# Binding a basic, partly greasy face: worked problems on an NTF2-family protein

## The site and the starting binder

The target is a nuclear transport factor 2 family protein from Phenylobacterium, and the binder is a 65-residue miniprotein. Every structure and every binding outcome below comes from a model's computation; none has been measured in a laboratory.

Target sequence: MRRFILGAALALGCAMPAVAADAEDAAIVAQIERFFGAMRAQDTATLKAILVDDAALTAQRVRPEGVQLRRYVGREWADSVGGQPGLDERVWDPLVMRRGPMAVVWAPYEFRLNGKTTHCGIDVFDMVKIEGAWRIAHLMWTQEPDGCAELKAPPKKR

Starting binder sequence: MTIDERRFVWELLAEMGVSSDVANAVVAYVSEPDLGTGVEEEFLDDEAKAVAAEVLAELEAYRRR

A model of the two together, with the target as the first chain:
């Protein structure tokens, strides 16, 4: 009686999609930081390079009487930024959700003019990878004048 | 605002002799419909409010030319 025991060697293919995902997530965040740097520098050319050609931007103004929407054509918005010194928008703890050439980034932000905070809110970036570069297809944000304390607070226990 | 209107506003603010902080705040306020920056009247101090009121009046007159 001889039993053949096929020993299967488990090749744990650590498919390093986590390493690739980390690199892509870092590239996405870097483009967002480059976009904010361009706003601070009034660098219209860089803003337009990161926005897709037909990008739209949507502000949600949060008021006691309800939400109001304002829409911008991205390239025209970029030209307006070129004429406005003192803009400083910064995000923290960006959450990246990515699938292939698509990503969505959710991030709380603080906006300052001349170093003084005007408001906080949430930025939502719709990102697309085109010709090897992550670009902004749409940016939506809330404007929450009273939201800074809550958005900056440490995460609550689960 | 157009490019020419923005130049007019900056030249006006320079002639008025206001600080760069006041000028930036006023331009941000006047530009809010174009930028969505959330810089509203409540953000402006009394000096900036008075300057913004004058800038808006002069800009309206400029647009009628």
């Amino acid at each position: 009686m001889r039993r053949f025991i096929l020993g299967a060697a488990l090749a744990l293919g650590c498919a390093m999609p986590a390493v690739a995902a980390d690199a892509e997530d870092a590239a996405i965040v870097a483009q967002i930081e480059r976009f904010f740097g361009a706003m601070r520098a009034q660098d219209t050319a860089t803003l337009k390079a990161i926005l897709v050609d037909d990008a739209a931007l949507t502000a949600q103004r949060v008021r006691p009487e309800g939400v109001q929407l304002r829409r911008y054509v991205g390239r025209e918005w970029a030209d307006s930024v070129g004429g406005q010194p003192g803009l400083d928008e910064r995000v923290w703890d960006p959450l990246v959700m990515r699938r292939g050439p698509m990503a969505v980034v959710w991030a709380p932000y603080e906006f300052r003019l001349n170093g003084k905070t005007t408001h906080c809110g949430i930025d939502v970036f719709d990102m697309v990878k085109i010709e090897g570069a992550w670009r902004i297809a749409h940016l939506m944000w809330t404007q929450e004048p009273d939201g800074c304390a809550e958005l900056k607070a440490p995460p609550k226990k689960r | 605002m157009t490019i020419d209107e923005r130049r007019f506003v900056w030249e006006l603010l320079a002639e008025m002799g206001v600080s760069s902080d006041v000028a930036n705040a006023v331009v941000a306020y006047v530009s809010e419909p174009d930028l969505g920056t959330g810089v509203e009247e409540e953000f402006l101090d009394d000096e900036a409010k008075a300057v913004a009121a004058e800038v808006l009046a002069e800009l309206e007159a400029y647009r009628r030319r």

The site poses a mixed chemical problem. On the target's strands, Arg61, Arg63 and Arg70 present positive charge, while Leu87, Phe111 and Leu113 offer a greasy surface. Nearby lie polar groups on Gln84, Asn114 and Thr118, and another positive charge on Lys116. A binder must answer all of these at once.

The starting binder meets them with two helices and the loop that follows. Its Glu32 and Glu40 pair with target arginines, its Leu35 packs near the target's Trp77 helix, and its Val39 and Phe43 lie against Leu113. In each problem, a variant is compared with the parent, the best design so far.

## The loop over Leu113 and Phe111

Take the swaps Asp21→Asn and Val39→Tyr. In the parent, Asp21 on helix 2 makes a backbone hydrogen bond to the target's Asn114, and Val39 in the loop packs on Leu113. Does this variant hold on to the target more tightly?

Seemingly not; its predicted grip loosens greatly, and the parent stays. The model settles on no reliable placement, so there are no new contacts to interpret. Tyr39's extra bulk may be hard to fit, but the pair leaves each swap's share unknown.

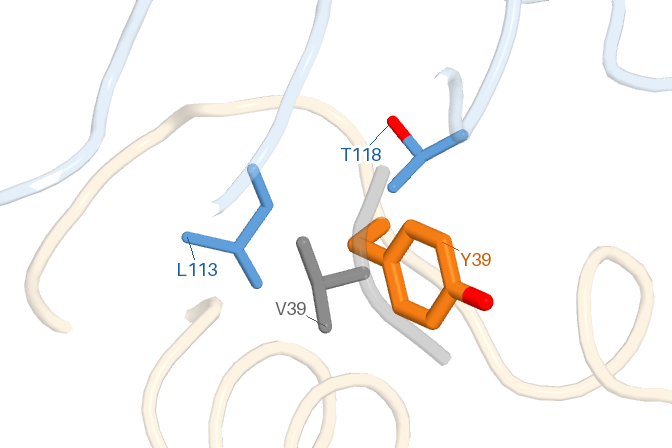
Close-up of Val39→Tyr near target Leu113 and Thr118, with the old side chain gray, the new one orange and the target's residues blue. Only one of the repeated predictions is pictured each time, with dashes for its possible hydrogen bonds; the discussion ignores those that don't recur across predictions.

Now try Thr37→Ser alone. The binder's Thr37 packs on target Phe111, and its backbone hydrogen-bonds to His119. Does the swap make the binder stick better?

No, predicted binding stays roughly where it was, and the parent is kept. Ser37 still packs on Phe111, though the backbone bond to His119 is gone, as is Val39's packing on Leu113. Serine keeps the hydroxyl and loses only a methyl, so a small effect is plausible.

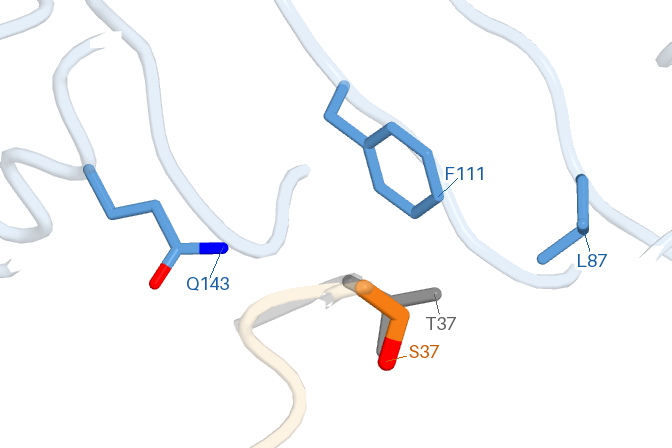
Close-up of Thr37→Ser, with target Leu87, Phe111 and Gln143 drawn.

## The end of helix 2, beside Arg70

Next come Val27→Thr and Pro33→Thr, both on helix 2. Val27 makes slight contact with the target's Gln84; Pro33 sits at the margin of Arg70 and Tyr72. Does the variant bind more tightly than the parent does?

No, it is predicted to bind just as tightly, so the parent does not change. Thr27 gains a hydrogen bond to Gln84, while Thr33 stays as marginal as proline was. Elsewhere, the binder's Arg6 stops packing on Gly83. The new polar contact may simply be offset by other changes.

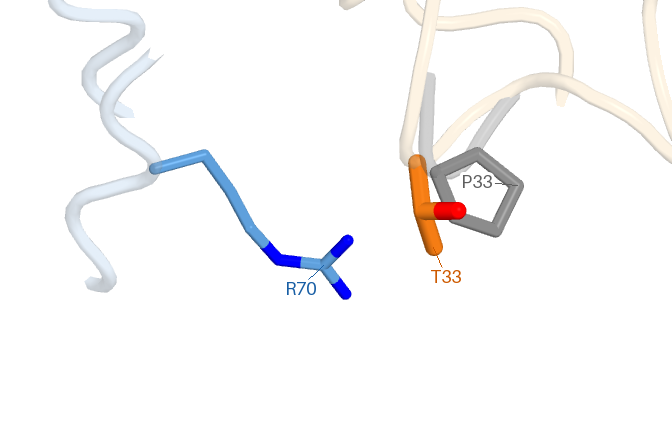
Close-up of Pro33→Thr, with target Arg70 drawn.

Return to Pro33 and make a single swap, Pro33→Glu, at the same margin of Arg70 and Tyr72. Would you expect this variant to bind more tightly or more loosely than the parent?

More tightly, by prediction, and Glu33 is carried forward. Its direct contacts remain slight, and Arg6 again loses its packing on Gly83. The likely benefit is a negative charge near Arg70, something neither proline nor threonine supplies, although no salt bridge from Glu33 appears here.

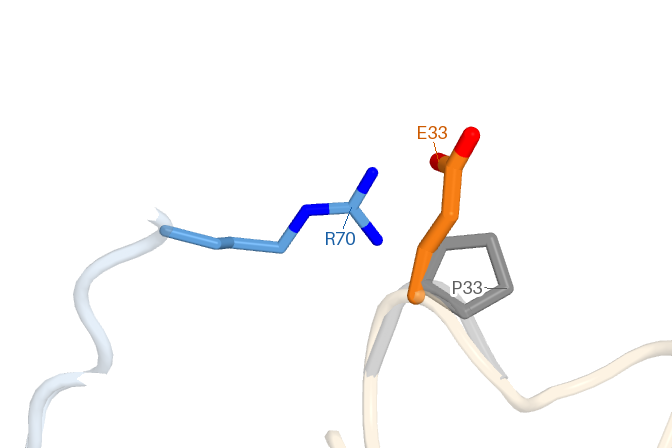
Close-up of Pro33→Glu, with target Arg70 drawn.

With Glu33 in the parent, consider Glu32→Asp and Glu33→Ala together. Glu32 forms salt bridges with the target's Arg61 and Arg70; Glu33 lies lightly against Arg70 and Tyr72. Does the variant hold on more tightly?

Seemingly not; its predicted grip loosens, and both glutamates stay. Asp32 reaches only Arg70, and Ala33 keeps only slight contact. Backbone bonds from Asp21 to Asn114 and from Gly36 to Trp141 vanish, as does Thr37's packing on Phe111, despite new packing by Arg6 and Leu35. A shorter acid and one fewer negative charge both plausibly weaken the match to the arginines, but the two effects are not separated.

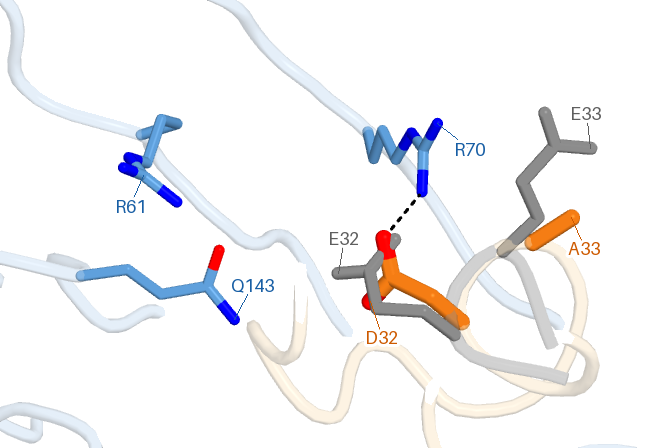
Close-up of Glu32→Asp and Glu33→Ala, with target Arg61, Arg70 and Gln143 drawn.

## The late loop and the first helix

Consider Ile3→Ala with Phe43→Asp. Ile3, on helix 1, has no steady target contact. Phe43, in the loop, packs on the target's Leu113, Lys116 and Thr118. Do these swaps make the binder stick better?

Yes, predicted binding improves, and both swaps join the parent. Asp43 packs only on Thr118, so the gain is not one of contact area. Glu33 now forms a salt bridge with Arg70, while Glu32 loses its own. An acid may suit this positively charged neighborhood better than an aromatic ring, though the pair cannot prove it.

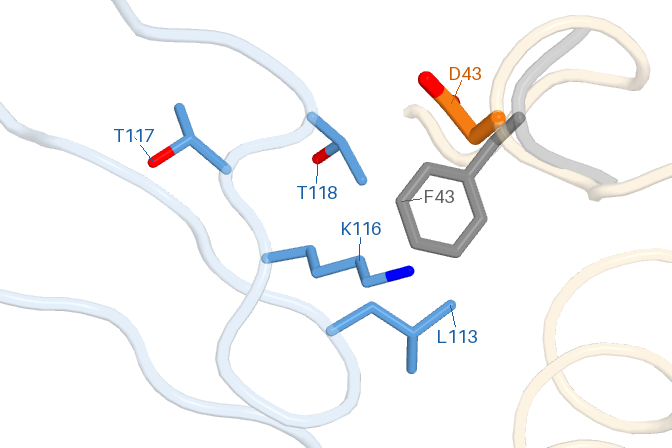
Close-up of Phe43→Asp, with target Leu113, Lys116, Thr117 and Thr118 drawn.

Now pair Arg6→Phe on helix 1 with Thr37→Leu in the loop. The parent's Arg6 only grazes Ser80 and Gln84; Thr37 packs on Leu87 and Phe111, with a backbone bond to His119. Does this variant bind more tightly than the parent?

Yes, more tightly, by prediction, and both swaps are kept. The binder shifts on the target. Phe6 packs on Ser80, Gly83 and Gln84; Leu37 keeps its greasy contacts, and its backbone now bonds to Thr118 as well as His119. Trp10 moves from Pro85 to Gln84, and Asp21 trades Asn114 for a salt bridge with Lys116. Added nonpolar surface is a likely contributor, but the credit is shared.

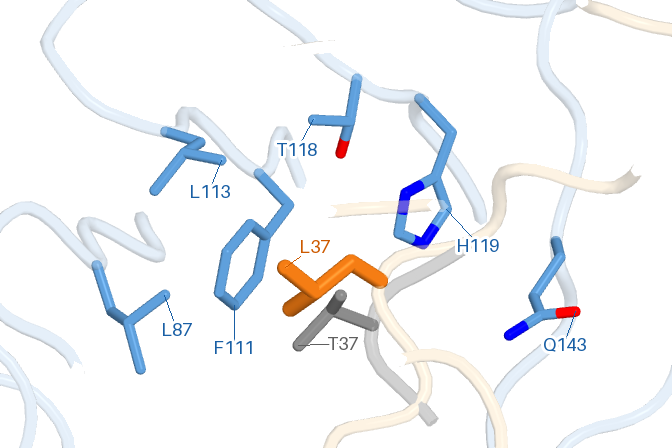
Close-up of Thr37→Leu, with target Leu87, Phe111, Leu113, Thr118, His119 and Gln143 drawn.

## Helix 2 against Asn114 and Lys116

Change one residue, Asn24→Ser. The binder's Asn24 packs on target Leu113 and hydrogen-bonds to Asn114. Is the variant's hold tighter or looser than the parent's?

Much looser, by prediction, so Asn24 remains. Yet Ser24 shows the same packing and the same hydrogen bond. The listed contacts therefore do not explain the drop; the smaller side chain may fill the space less well.

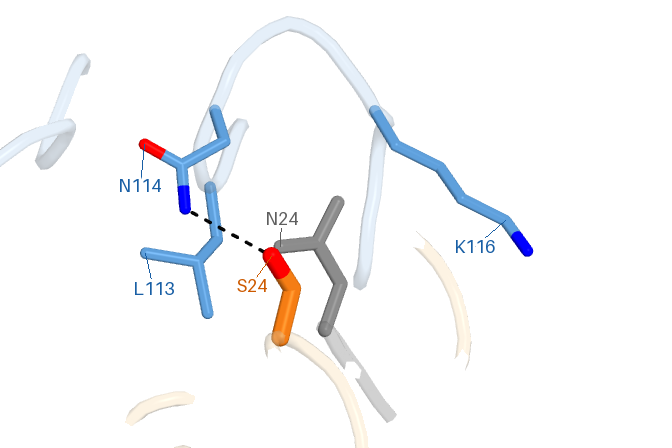
Close-up of Asn24→Ser, with target Leu113, Asn114 and Lys116 drawn.

Next, combine Asp21→Asn with Val39→Ala. Asp21 now has its salt bridge with Lys116, and Val39 packs on Thr118. Does the variant hold on more tightly?

Seemingly not; its grip is predicted to loosen, and the parent stands. Asn21 only brushes Lys116, Ala39 has no steady contact, and Phe6 loses its packing on Ser80. Losing a charge pair and nonpolar surface fits the result, without ranking the two.

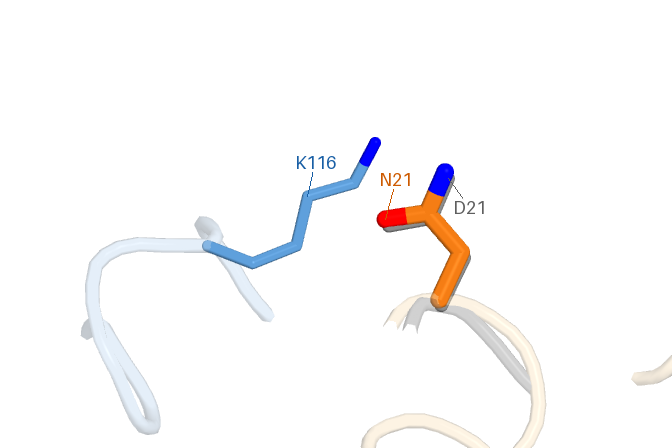
Close-up of Asp21→Asn, with target Lys116 drawn.

## Gln84, Thr118 and Arg63

Try Phe6→His and Val39→Tyr. Phe6 packs on Ser80, Gly83 and Gln84, and Val39 packs on Thr118. Does this pair make the binder stick better?

No, predicted binding becomes much worse, and neither swap is adopted. His6 actually gains hydrogen bonds to Gln84 and to Gly83's backbone, and packs on Pro85; Tyr39 still packs on Thr118. But Trp10 lets go of Gln84, and Asn24 of Leu113. The new polar contacts apparently do not repay those losses.

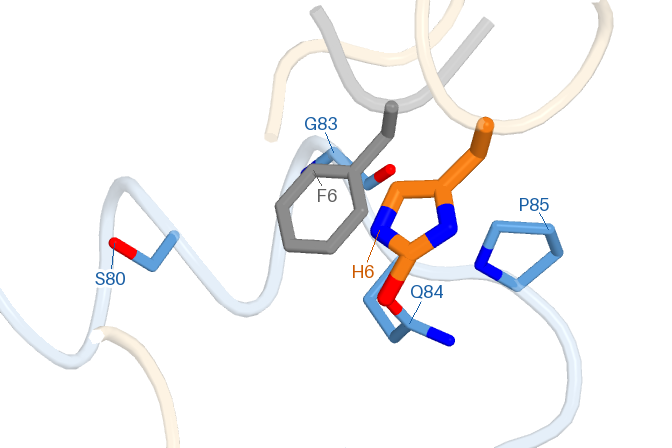
Close-up of Phe6→His, with target Ser80, Gly83, Gln84 and Pro85 drawn.

Keep Phe6, and instead make Val39→Phe and Glu42→Leu. Val39 packs on Thr118; Glu42 forms a salt bridge with the target's Arg63. Does the variant bind more tightly than the parent?

No, far less tightly, by prediction, and the parent is unchanged. No trustworthy placement emerges, so new contacts cannot be read. Leucine cannot replace Glu42's charge opposite Arg63, a likely cost, but Phe39 may also contribute.

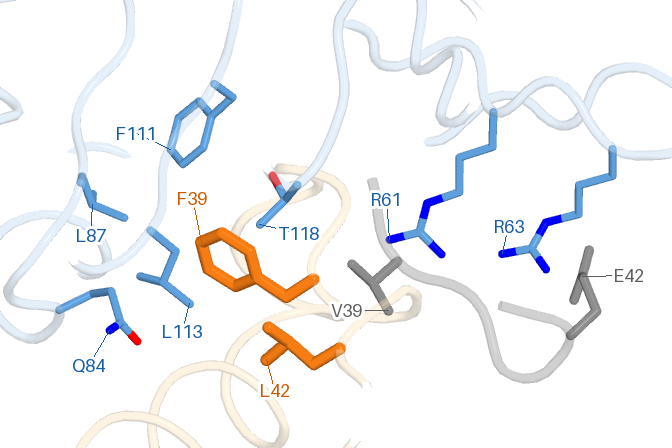
Close-up of Val39→Phe and Glu42→Leu, with target Arg61, Arg63, Gln84, Leu87, Phe111, Leu113 and Thr118 drawn.

## From Leu87 and Phe111 to Gln143

Swap Glu32→Ala and Leu37→Phe. Glu32 packs on Arg70, hydrogen-bonds to Gln143, and makes a backbone bond to Tyr72. Leu37 packs on Leu87 and Phe111, with backbone bonds to Thr118 and His119. Would this variant bind more tightly or more loosely?

Much more loosely, it is predicted, so Glu32 and Leu37 stay. Phe37 adds packing on Val81 and Gln84, but its backbone bonds disappear, and Ala32 barely meets Arg70 and Tyr72. Extra aromatic contact seems not to compensate for the lost polar ones.

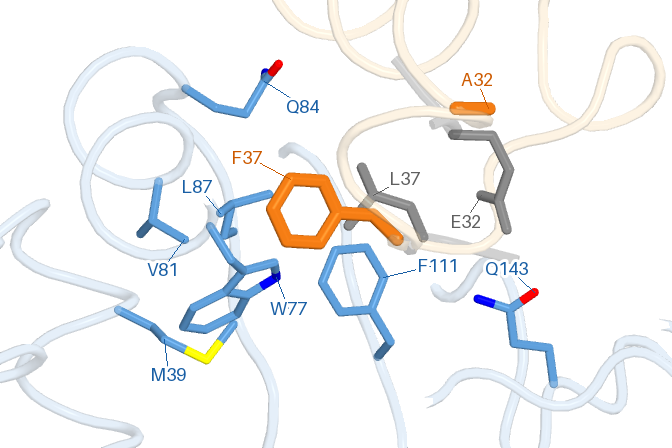
Close-up of Leu37→Phe and Glu32→Ala, with target Met39, Trp77, Val81, Gln84, Leu87, Phe111 and Gln143 drawn.

Now take Asn24→Tyr and Gly38→Asn. Asn24 packs on Leu113 and hydrogen-bonds to Asn114; Gly38 makes a backbone hydrogen bond to Arg61. Does the variant hold on more tightly?

Seemingly not; its predicted grip loosens sharply, and the parent remains. Tyr24 packs on Pro85, Leu113 and Asn114 without the hydrogen bond. Asn38 packs on His119 and Gln143 but loses the bond to Arg61, and Glu32 loses its contacts with Arg70 and Gln143. More packing seems a poor exchange for these polar links.

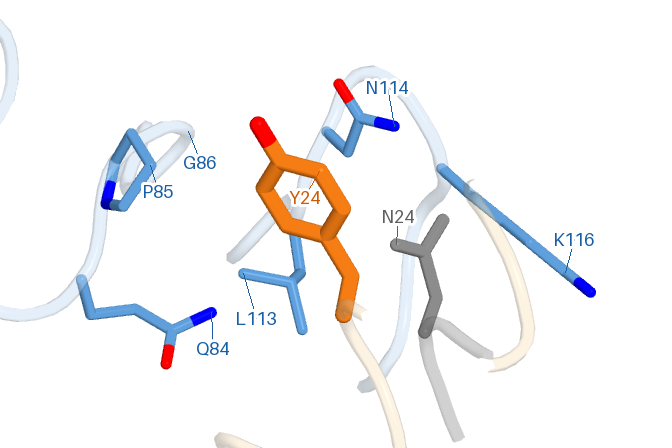
Close-up of Asn24→Tyr, with target Gln84, Pro85, Gly86, Leu113, Asn114 and Lys116 drawn.

## Phe6, Leu35 and the acidic edge

Consider Phe6→Arg with Glu40→Tyr. Phe6 packs on Ser80, Gly83 and Gln84; Glu40 packs on Arg61 and forms a salt bridge with Arg70. Do these swaps make the binder stick better?

No, predicted binding is much worse, and both are dropped. Arg6 only grazes Ser80. Tyr40 packs on Arg61 and Pro145 and hydrogen-bonds to Gln143, but carries no negative charge for Arg70. Trp10 returns to Pro85, and Asp21 exchanges Lys116 for Asn114. The missing charge is one plausible cause among several.

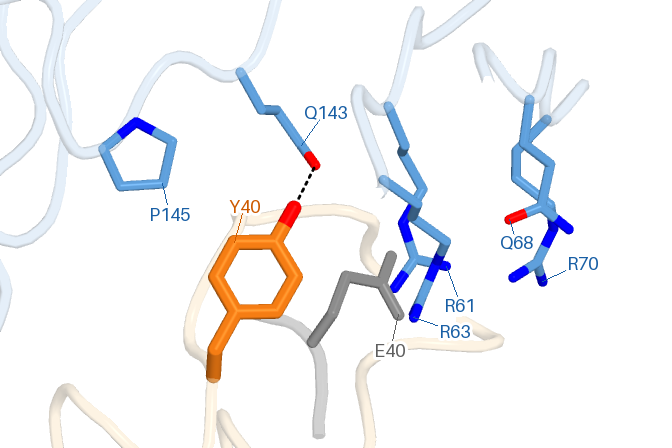
Close-up of Glu40→Tyr, with target Arg61, Arg63, Gln68, Arg70, Gln143 and Pro145 drawn.

Pair Phe6→Leu with Glu33→Gly. Phe6 has the same three packing partners, and Glu33 lies lightly by Arg70 and Tyr72. Does this variant bind more tightly than the parent?

No, far less tightly, by prediction, and the parent persists. The binder shifts, leaving Leu6 without steady contact, while Gly33 gains a backbone bond to Tyr72. Trp10 and Asp21 again leave Gln84 and Lys116 for Pro85 and Asn114. Leucine is nonpolar but smaller than phenylalanine, which may matter here.

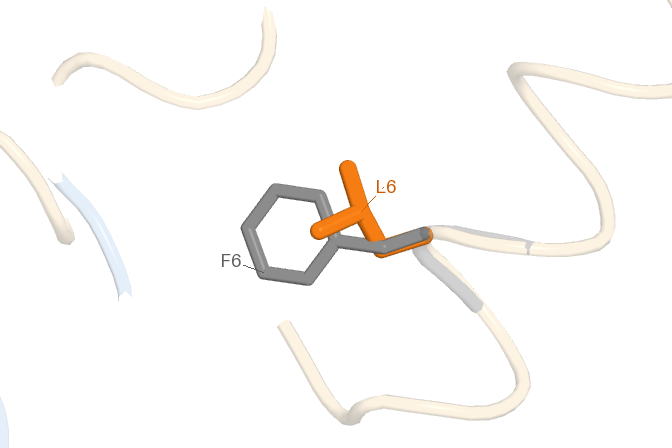
Close-up of Phe6→Leu, with the old binder laid onto the new pose and no target residue close enough to be drawn.

Test Phe6→Trp with Leu35→Lys. Phe6 packs as before; Leu35 packs on Ser80, Val81, Gln84 and Leu87, with a backbone bond to Trp77. Is binding tighter or looser?

Much looser, by prediction, so neither swap survives. Trp6 barely touches its former partners. Lys35 keeps the backbone bond and most packing but loses Leu87, and Trp10 and Asp21 switch partners as in the previous variant. A charged lysine suits greasy Leu87 poorly, a likely part of the cost.

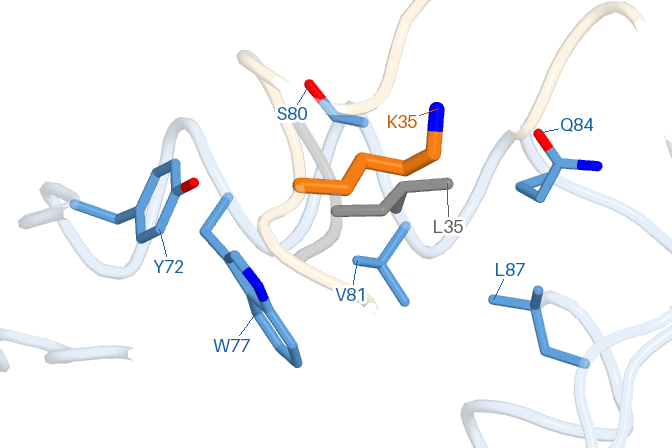
Close-up of Leu35→Lys, with target Tyr72, Trp77, Ser80, Val81, Gln84 and Leu87 drawn.

Finally, take Glu33→Gly and Asp34→Glu. Glu33 lies lightly by Arg70 and Tyr72, and Asp34 is similarly marginal to Tyr72, Trp77 and Ser80. Does the variant hold on more tightly?

Seemingly not; its predicted grip is far looser, and the parent stays. Both new residues keep the same slight contacts, and only Leu35's packing on Leu87 is lost. The contacts explain little, though removing Glu33's charge near Arg70 may hurt.

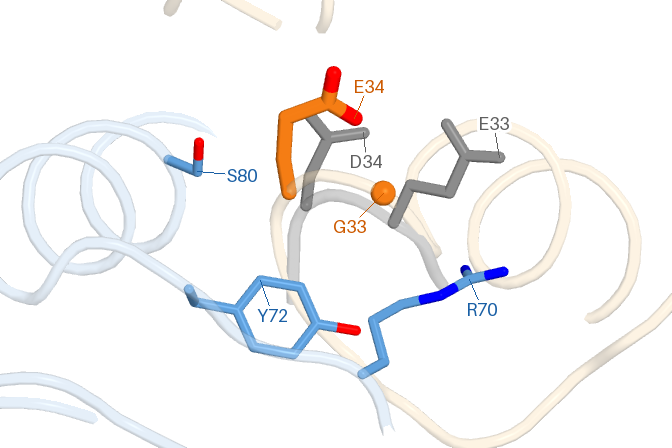
Close-up of Asp34→Glu and Glu33→Gly, with target Arg70, Tyr72 and Ser80 drawn.

## The best design and what this target wants

The best design carries Ile3→Ala, Arg6→Phe, Pro33→Glu, Thr37→Leu and Phe43→Asp, and is predicted to bind far better than the start.

Final binder sequence: MTADEFRFVWELLAEMGVSSDVANAVVAYVSEEDLGLGVEEEDLDDEAKAVAAEVLAELEAYRRR

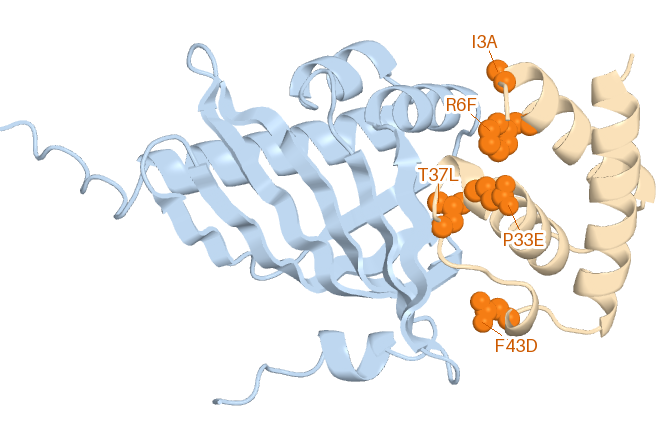
The whole final complex, with the target pale blue, the binder pale orange and the side chains that differ from the start as orange spheres.

The predictions favor acids facing the target's arginines. Glu33 has the clearest support, since it helped as a lone swap. Glu32, Glu40 and Glu42 also meet arginines, and the variants that shortened or removed them fared worse, always alongside a second swap. In the final model Asp43 pairs with Arg61, and Asp21 with Lys116, so acids look sensible there too.

Phenylalanine is the favored residue at position 6, against Ser80, Gly83 and Gln84. Arginine, histidine, leucine and tryptophan all appeared in weaker variants, though each had a partner. Leucine suits position 35, beside Leu87, and position 37, between Leu87 and Phe111; lysine and phenylalanine, respectively, came with losses there.

Asn24 deserves protection: even serine alone was predicted to cost a great deal. Val39 looks best left as a medium-sized nonpolar residue, since alanine, phenylalanine and tyrosine all accompanied weaker binding. Gly38 is also worth keeping for its backbone bond to Arg61, on the evidence of one paired variant.

What to avoid, then, is losing negative charge near the arginines, putting positive charge beside Leu87, or assuming that a larger side chain or an extra hydrogen bond must help. Several variants gained such contacts and were still predicted to bind more weakly.